Engineer: The target is a HAD family hydrolase from Rhodobacterales: MTHPLRAILWDMDGTLIDSEPAHEAAFFSALTEAGLTVPEGLHAELLGASGDTVFAALRRTTETAMTLTQWTDLKHRHFERHARAITRLETAALAEQLAARGVPMALVSNSTADEVTFCLRATGLDTLLTTVVTRGDVANGKPAPDGYLLAAQRLGVAPGDCIVIEDSRTGATAGHAAKMQVIYHPQVPDARPLPGAQYLAPGLPIAPLIEAFLGTPALT

The starting minibinder is: MSEKEKQTEIERELVELILKSTAIAQGLLDEEMDKKIKEAADAFAKLSDEEMREIKEELYKPPSSEEEFYETVKKVLDKLLEEAKK

Co-folded model of the target and the binder:
Amino acid sequence: MTHPLRAILWDMDGTLIDSEPAHEAAFFSALTEAGLTVPEGLHAELLGASGDTVFAALRRTTETAMTLTQWTDLKHRHFERHARAITRLETAALAEQLAARGVPMALVSNSTADEVTFCLRATGLDTLLTTVVTRGDVANGKPAPDGYLLAAQRLGVAPGDCIVIEDSRTGATAGHAAKMQVIYHPQVPDARPLPGAQYLAPGLPIAPLIEAFLGTPALT
Amino acid sequence: MSEKEKQTEIERELVELILKSTAIAQGLLDEEMDKKIKEAADAFAKLSDEEMREIKEELYKPPSSEEEFYETVKKVLDKLLEEAKK
């Protein structure tokens, strides 16, 4: 009797790549081009927030006449200029090894399709992660399960045969809501375990957890 | 290495990793704790298949709270350290 295929569903930012330095650099260089000044610490308060939330805060604090679309286009242009600040995390090498073994994989991100495409090309992951679900593909982003469920559907793999790799509580919550196994592997040292997810502290290797998942027969 | 030996080594590594990850989250990892964790993982690798299954079921069970997670991992660590004395 053949076993069902098991799939790995990857978050992008904080899991496969580190894009936060590029996002921060882009935020400030876009402000400079726009001639805007924000209160000290605003970006730090908004770490991980959606572009809409960041723009709402910008509008409240600067009196800018820019629309969300104008800001988003400006910030994205600056983000592309900071591509050298986008780096691969150790998990990217593991993803390459798993792809070479024929393990089904998908990427699930709350970022826009344009941003995801750019990041994957900038880090050389674009030919590896060809099943991609972005914010625009679903009605509800993380922490809703919509993206992870769509990714599993596109791979033809039941949710019970999927494992989610996430660095954020929001994304880990999305994977748990999708009825999938979740490894919550944050990059910040003061993070704490989250109900519904297997916690892996920063700096520890993820491969043993993934190999254990792949070596266990699927329970569907 | 046989397939069973490879699987046992993967599972030993997993147990060590879960115990270490938990100790880090609690701010409890030091040289003494790291030594205990390695000893516990080695003891796990020598258990019967039934005993291994029981421990894996405890560790794979999604916790309902942070406190429950810590209590479960501590219980498993203490059990494995007791096995290591045999």

Where do they meet?

Analyst: Structures and binding effects here are all computed, not measured. The site is a stretch of loops and helix near the target's C-terminus; every residue I number from 190 up is the target's, and the rest are the binder's. Binder helix 1 lies along a hydrophobic patch of L200, L204, P205, P208 and L209, with S21 hydrogen-bonding to the backbone of Y199 and A201. P62 and P63, in a loop, meet G196, and helix 4 covers R192 and P193.

Engineer: How would you rate the first round, I10->E with E66->M?

Analyst: Very harmful to predicted binding. I10, in helix 1, has no stable contact, but E66 in helix 4 rests against R192 and P193 and forms a salt bridge with the arginine. Methionine cannot pair charges, which may matter, but the variant has no reliable pose to separate the swaps.

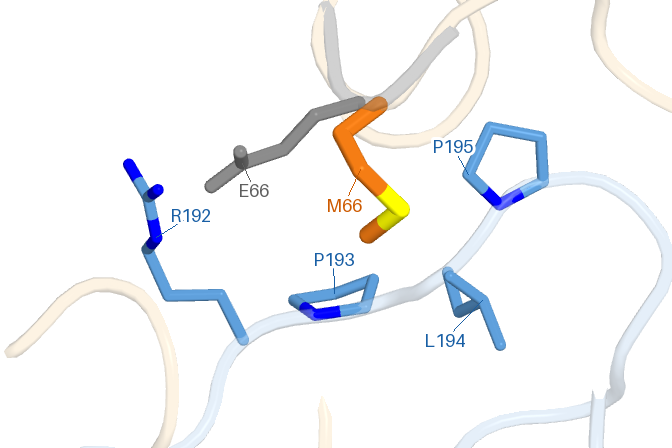
E66->M near target R192, P193, L194 and P195, with the old side chain gray, the new one orange and target residues blue. Here and below, any dashes link polar atoms that lie close in one sampled model; only those that persist from model to model count as bonds in the text.

Engineer: Do L59->T and S64->I improve binding, or are they a liability?

Analyst: The model makes them a major liability. L59 in helix 3 only grazes Q198, and S64 in the loop just brushes P195. The variant finds no convincing placement, and such faint contacts don't explain why.

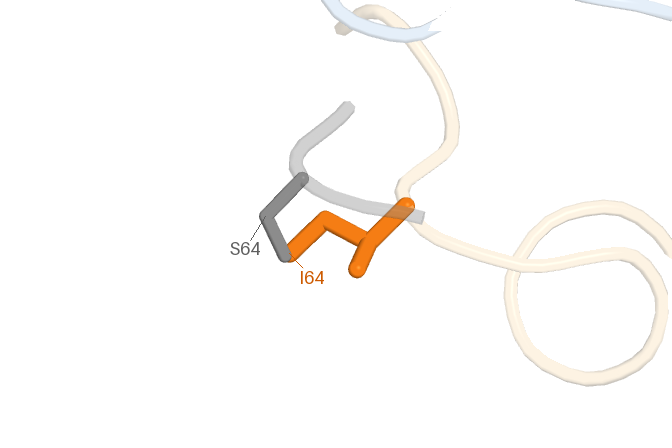
S64->I laid onto the earlier pose, with no target residue near enough to draw.

Engineer: Is I18->Y with S21->G a gain in affinity?

Analyst: No, predicted affinity falls sharply. In helix 1, I18 hardly reaches Q198, while S21 bonds to the target's backbone. Glycine removes that hydroxyl and tends to loosen helices, and tyrosine adds bulk. Either could explain why no dependable pose emerges.

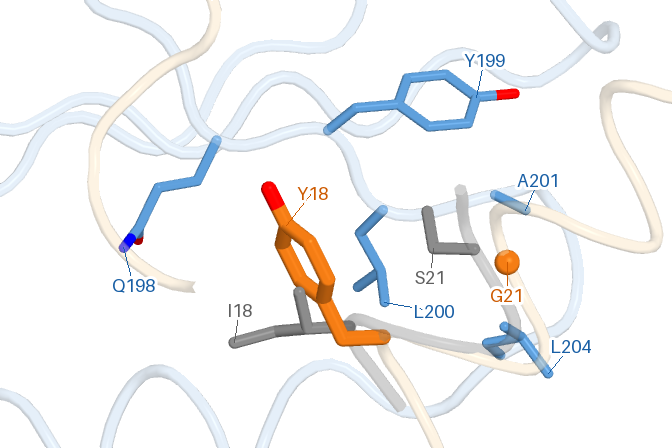
S21->G and I18->Y beside target Q198, Y199, L200, A201 and L204.

Engineer: Is the Y70->K variant going to bind worse?

Analyst: Yes, it is predicted to. Y70 in helix 4 leans on P193, whereas lysine holds no lasting contact. The pose shifts, costing A25 its touch on P193, P63 its backbone hydrogen bond with G196, and E66 its salt bridge. A flexible cation probably suits this proline and its neighboring arginine less than an aromatic ring does.

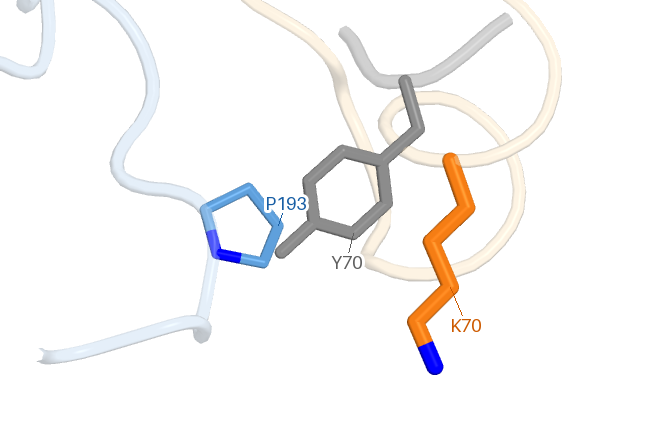
Y70->K beside target P193.

Engineer: How does L14->N rate?

Analyst: Most likely very harmful. L14 in helix 1 sits against L209. Asparagine keeps that contact and reaches A212, while S21 settles against Y199 and A201 but loses its hydrogen bond to Y199. I infer that a polar amide is poorly satisfied among these nonpolar side chains.

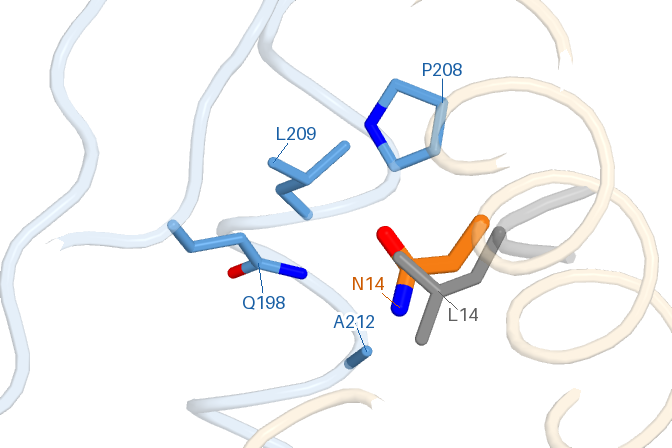
L14->N among target Q198, P208, L209 and A212.

Engineer: Do E13->H and Y70->F help or hurt?

Analyst: They are expected to hurt binding. Histidine touches P208 as glutamate does, and phenylalanine keeps P193 and adds R192. Elsewhere L17 loses L200, and S21 trades its hydrogen bond to Y199 for simple contact. The missing tyrosine hydroxyl may count, but neither swap is isolated.

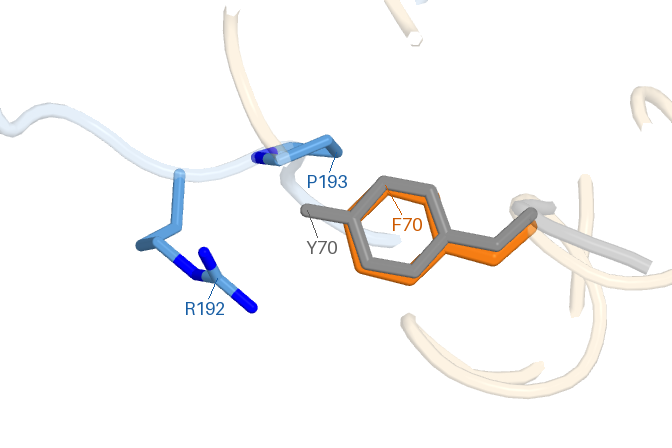
Y70->F beside target R192 and P193.

Engineer: Does L17->V with I24->M raise affinity?

Analyst: Yes, predicted affinity rises greatly, and this becomes the running best. Both sit in helix 1. Valine keeps P208 and L209 but gives up leucine's reach to L200, L204 and P205. Methionine meets A201 and L204, as isoleucine does, and L59 gains a backbone hydrogen bond to Q198. Flexible methionine may fit more comfortably, but the contacts don't settle which swap helps.

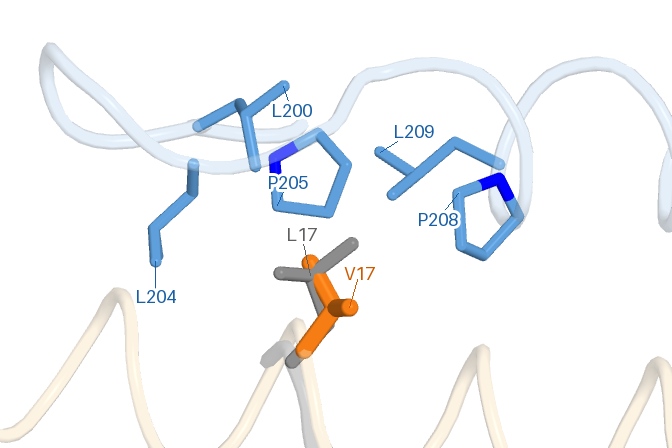
L17->V facing target L200, L204, P205, P208 and L209.

Engineer: On that running best, will Q7->Y with A25->Y bind worse?

Analyst: Yes, far worse in the prediction. Early in helix 1, Q7 skims G215 and T216, and its replacement rests on G215. Further along, A25 nestles against P193 and Y199, and tyrosine there extends to R192. However, L59 loses its bond to Q198 and Y70 leaves P193, which suggests crowding.

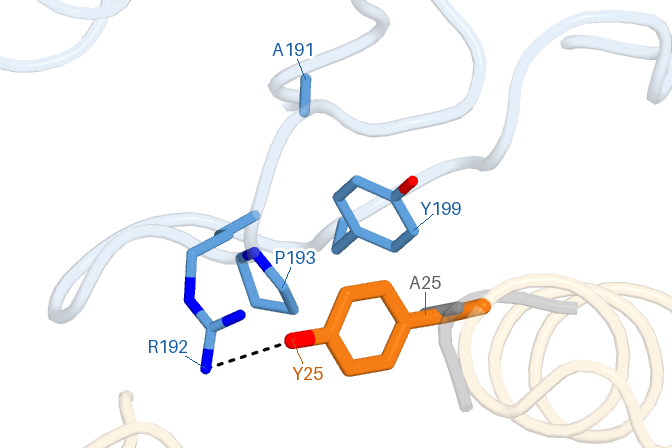
A25->Y near target A191, R192, P193 and Y199.

Engineer: What is your rating for A25->F with P62->G?

Analyst: Probably harmful to binding. Phenylalanine also adds R192 to alanine's contacts, while glycine gives up the loop proline's contact with G196. Q7 picks up G215, but E66 leaves R192 and the L59 hydrogen bond goes. Bulk at 25 or a floppier loop could be responsible.

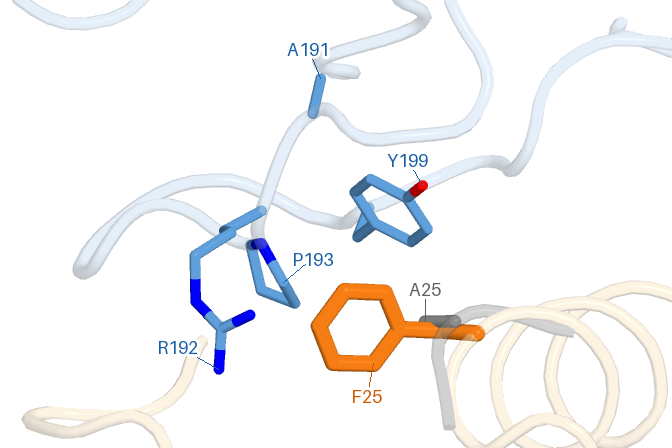
A25->F near target A191, R192, P193 and Y199.

Engineer: Is A25->M alone an improvement or a liability?

Analyst: A large predicted liability. Methionine keeps P193 and Y199 and reaches A191, yet F69 loses Y199 and the L59 bond disappears again. This isolates position 25: as with both aromatics, a larger side chain seems to displace neighboring contacts.

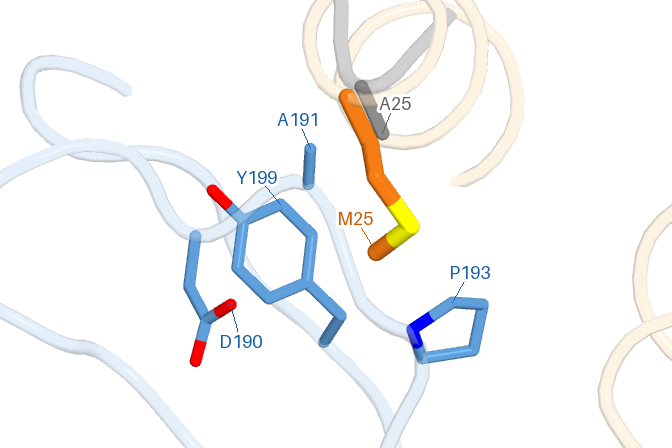
A25->M near target D190, A191, P193 and Y199.

Engineer: Do E57->P and L59->F gain affinity?

Analyst: No, computed affinity drops steeply. Neither glutamate nor proline at 57 engages the target, and phenylalanine at 59 loses leucine's backbone bond to Q198 with nothing in return. Proline may distort helix 3, or the ring may fit badly.

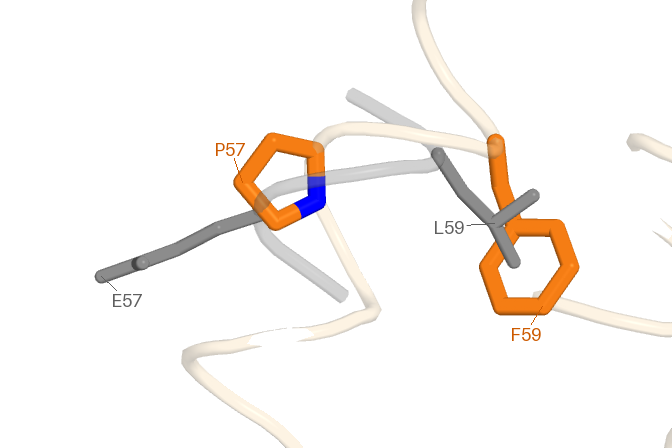
L59->F and E57->P, with the old binder laid onto the new pose and no target residue near enough to draw.

Engineer: Will V17->L with T22->A bind worse?

Analyst: No, it is predicted to bind better, and becomes the running best, with M24 retained. Leucine regains L200, L204 and P205. Position 22 stays off the target, though alanine generally favors a helix more than threonine. S21 lies against Y199 and A201, and the gain comes despite losing the S21 bond to Y199 and the L59 bond to Q198. Fuller hydrophobic coverage and a steadier helix are both plausible causes.

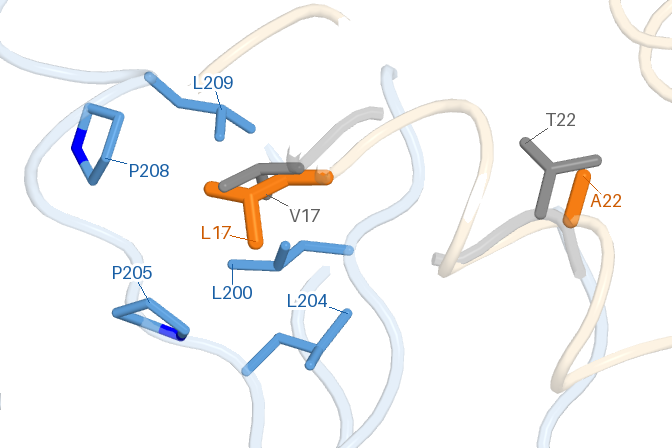
V17->L facing target L200, L204, P205, P208 and L209.

Engineer: How would you rate E66->P?

Analyst: Harmful, according to the model. Glutamate touches R192 and P193 in the running best, and proline keeps only P193. Like methionine earlier, it offers the arginine no negative charge, and it may also strain helix 4.

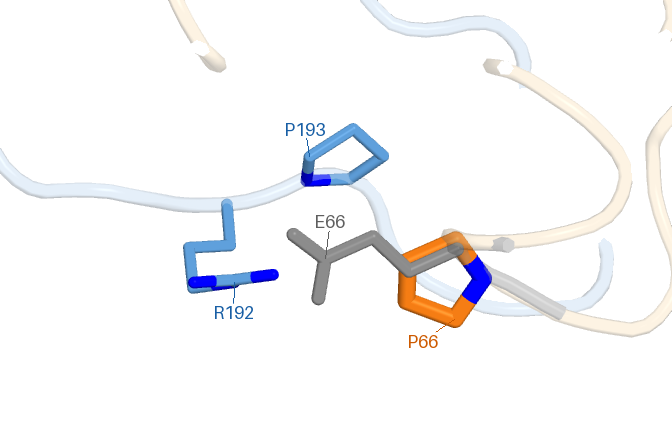
E66->P beside target R192 and P193.

Engineer: Does L14->A improve binding or weaken it?

Analyst: It improves predicted binding and is carried into the running best. Alanine still touches L209. L17 lets go of that residue, but I18 takes it up, and Y60 in helix 3 reaches F213. A small side chain may let the surfaces settle together, without asparagine's polarity.

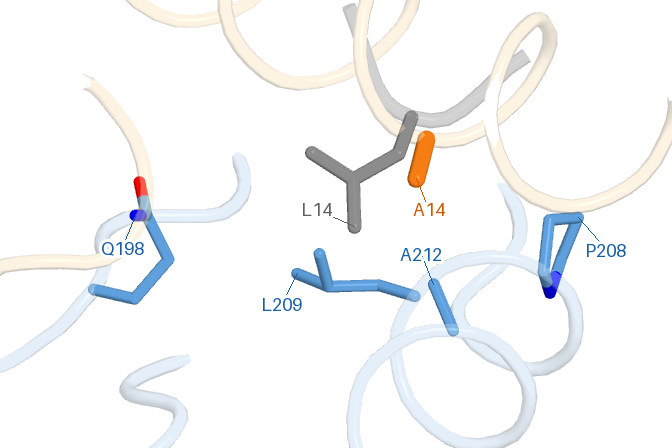
L14->A among target Q198, P208, L209 and A212.

Engineer: Is E13->Y a gain-of-affinity swap?

Analyst: No, modelled affinity is about unchanged, so E13 stays. Tyrosine meets P208 just as glutamate does, while L17 loses L200. The ring appears to add little at this spot on helix 1.

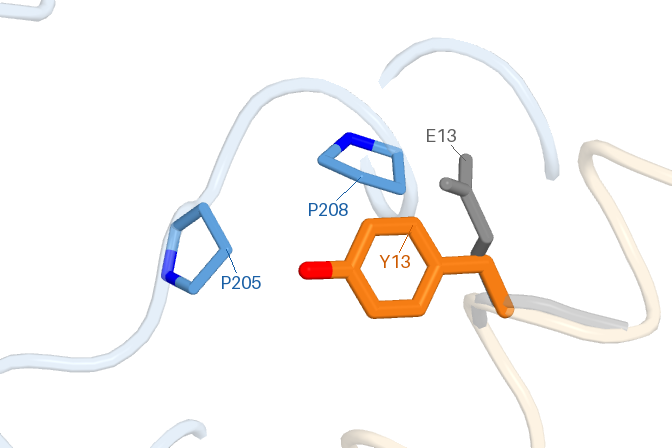
E13->Y beside target P205 and P208.

Engineer: Which design is best overall?

Analyst: The one carrying L14->A, T22->A and I24->M, predicted to bind far better than the start, with a confidently modelled interface: MSEKEKQTEIEREAVELILKSAAMAQGLLDEEMDKKIKEAADAFAKLSDEEMREIKEELYKPPSSEEEFYETVKKVLDKLLEEAKK

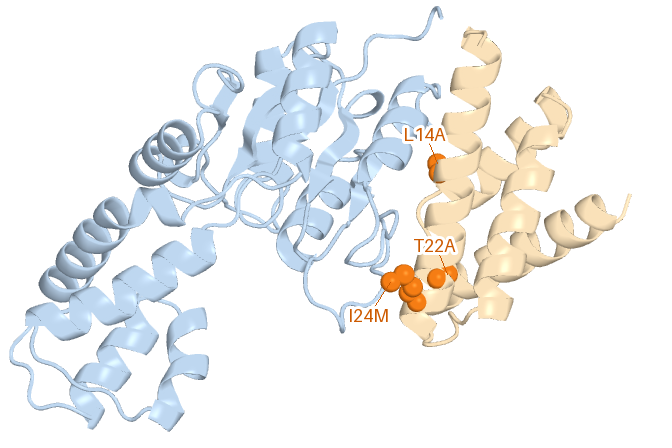
The final complex, target pale blue and binder pale orange, with side chains that differ from the start as orange spheres.

Engineer: So what does this target want from a binder?

Analyst: The predictions favor a nonpolar face on helix 1: small A14 and I18 against L209, L17 across L200, L204, P205 and P208, and M24 against A201 and L204, although M24 is never tested alone. S21 supplies a hydroxyl for the backbone of A201, and A25 stays small beside P193.

In the final model, L59 again bonds through its backbone to Q198, Y60 covers F213 and T216, and P62 and P63 hold G196. Helix 4 offers aromatic F69 and Y70 to P193, while R192 takes a salt bridge from E66 and a hydrogen bond from Y70.

The predictions disfavor bulk at 25, a polar amide at 14, lysine at 70 and proline at 66. Replacing S21, L59 or P62 also looks risky, though that evidence comes only from paired swaps.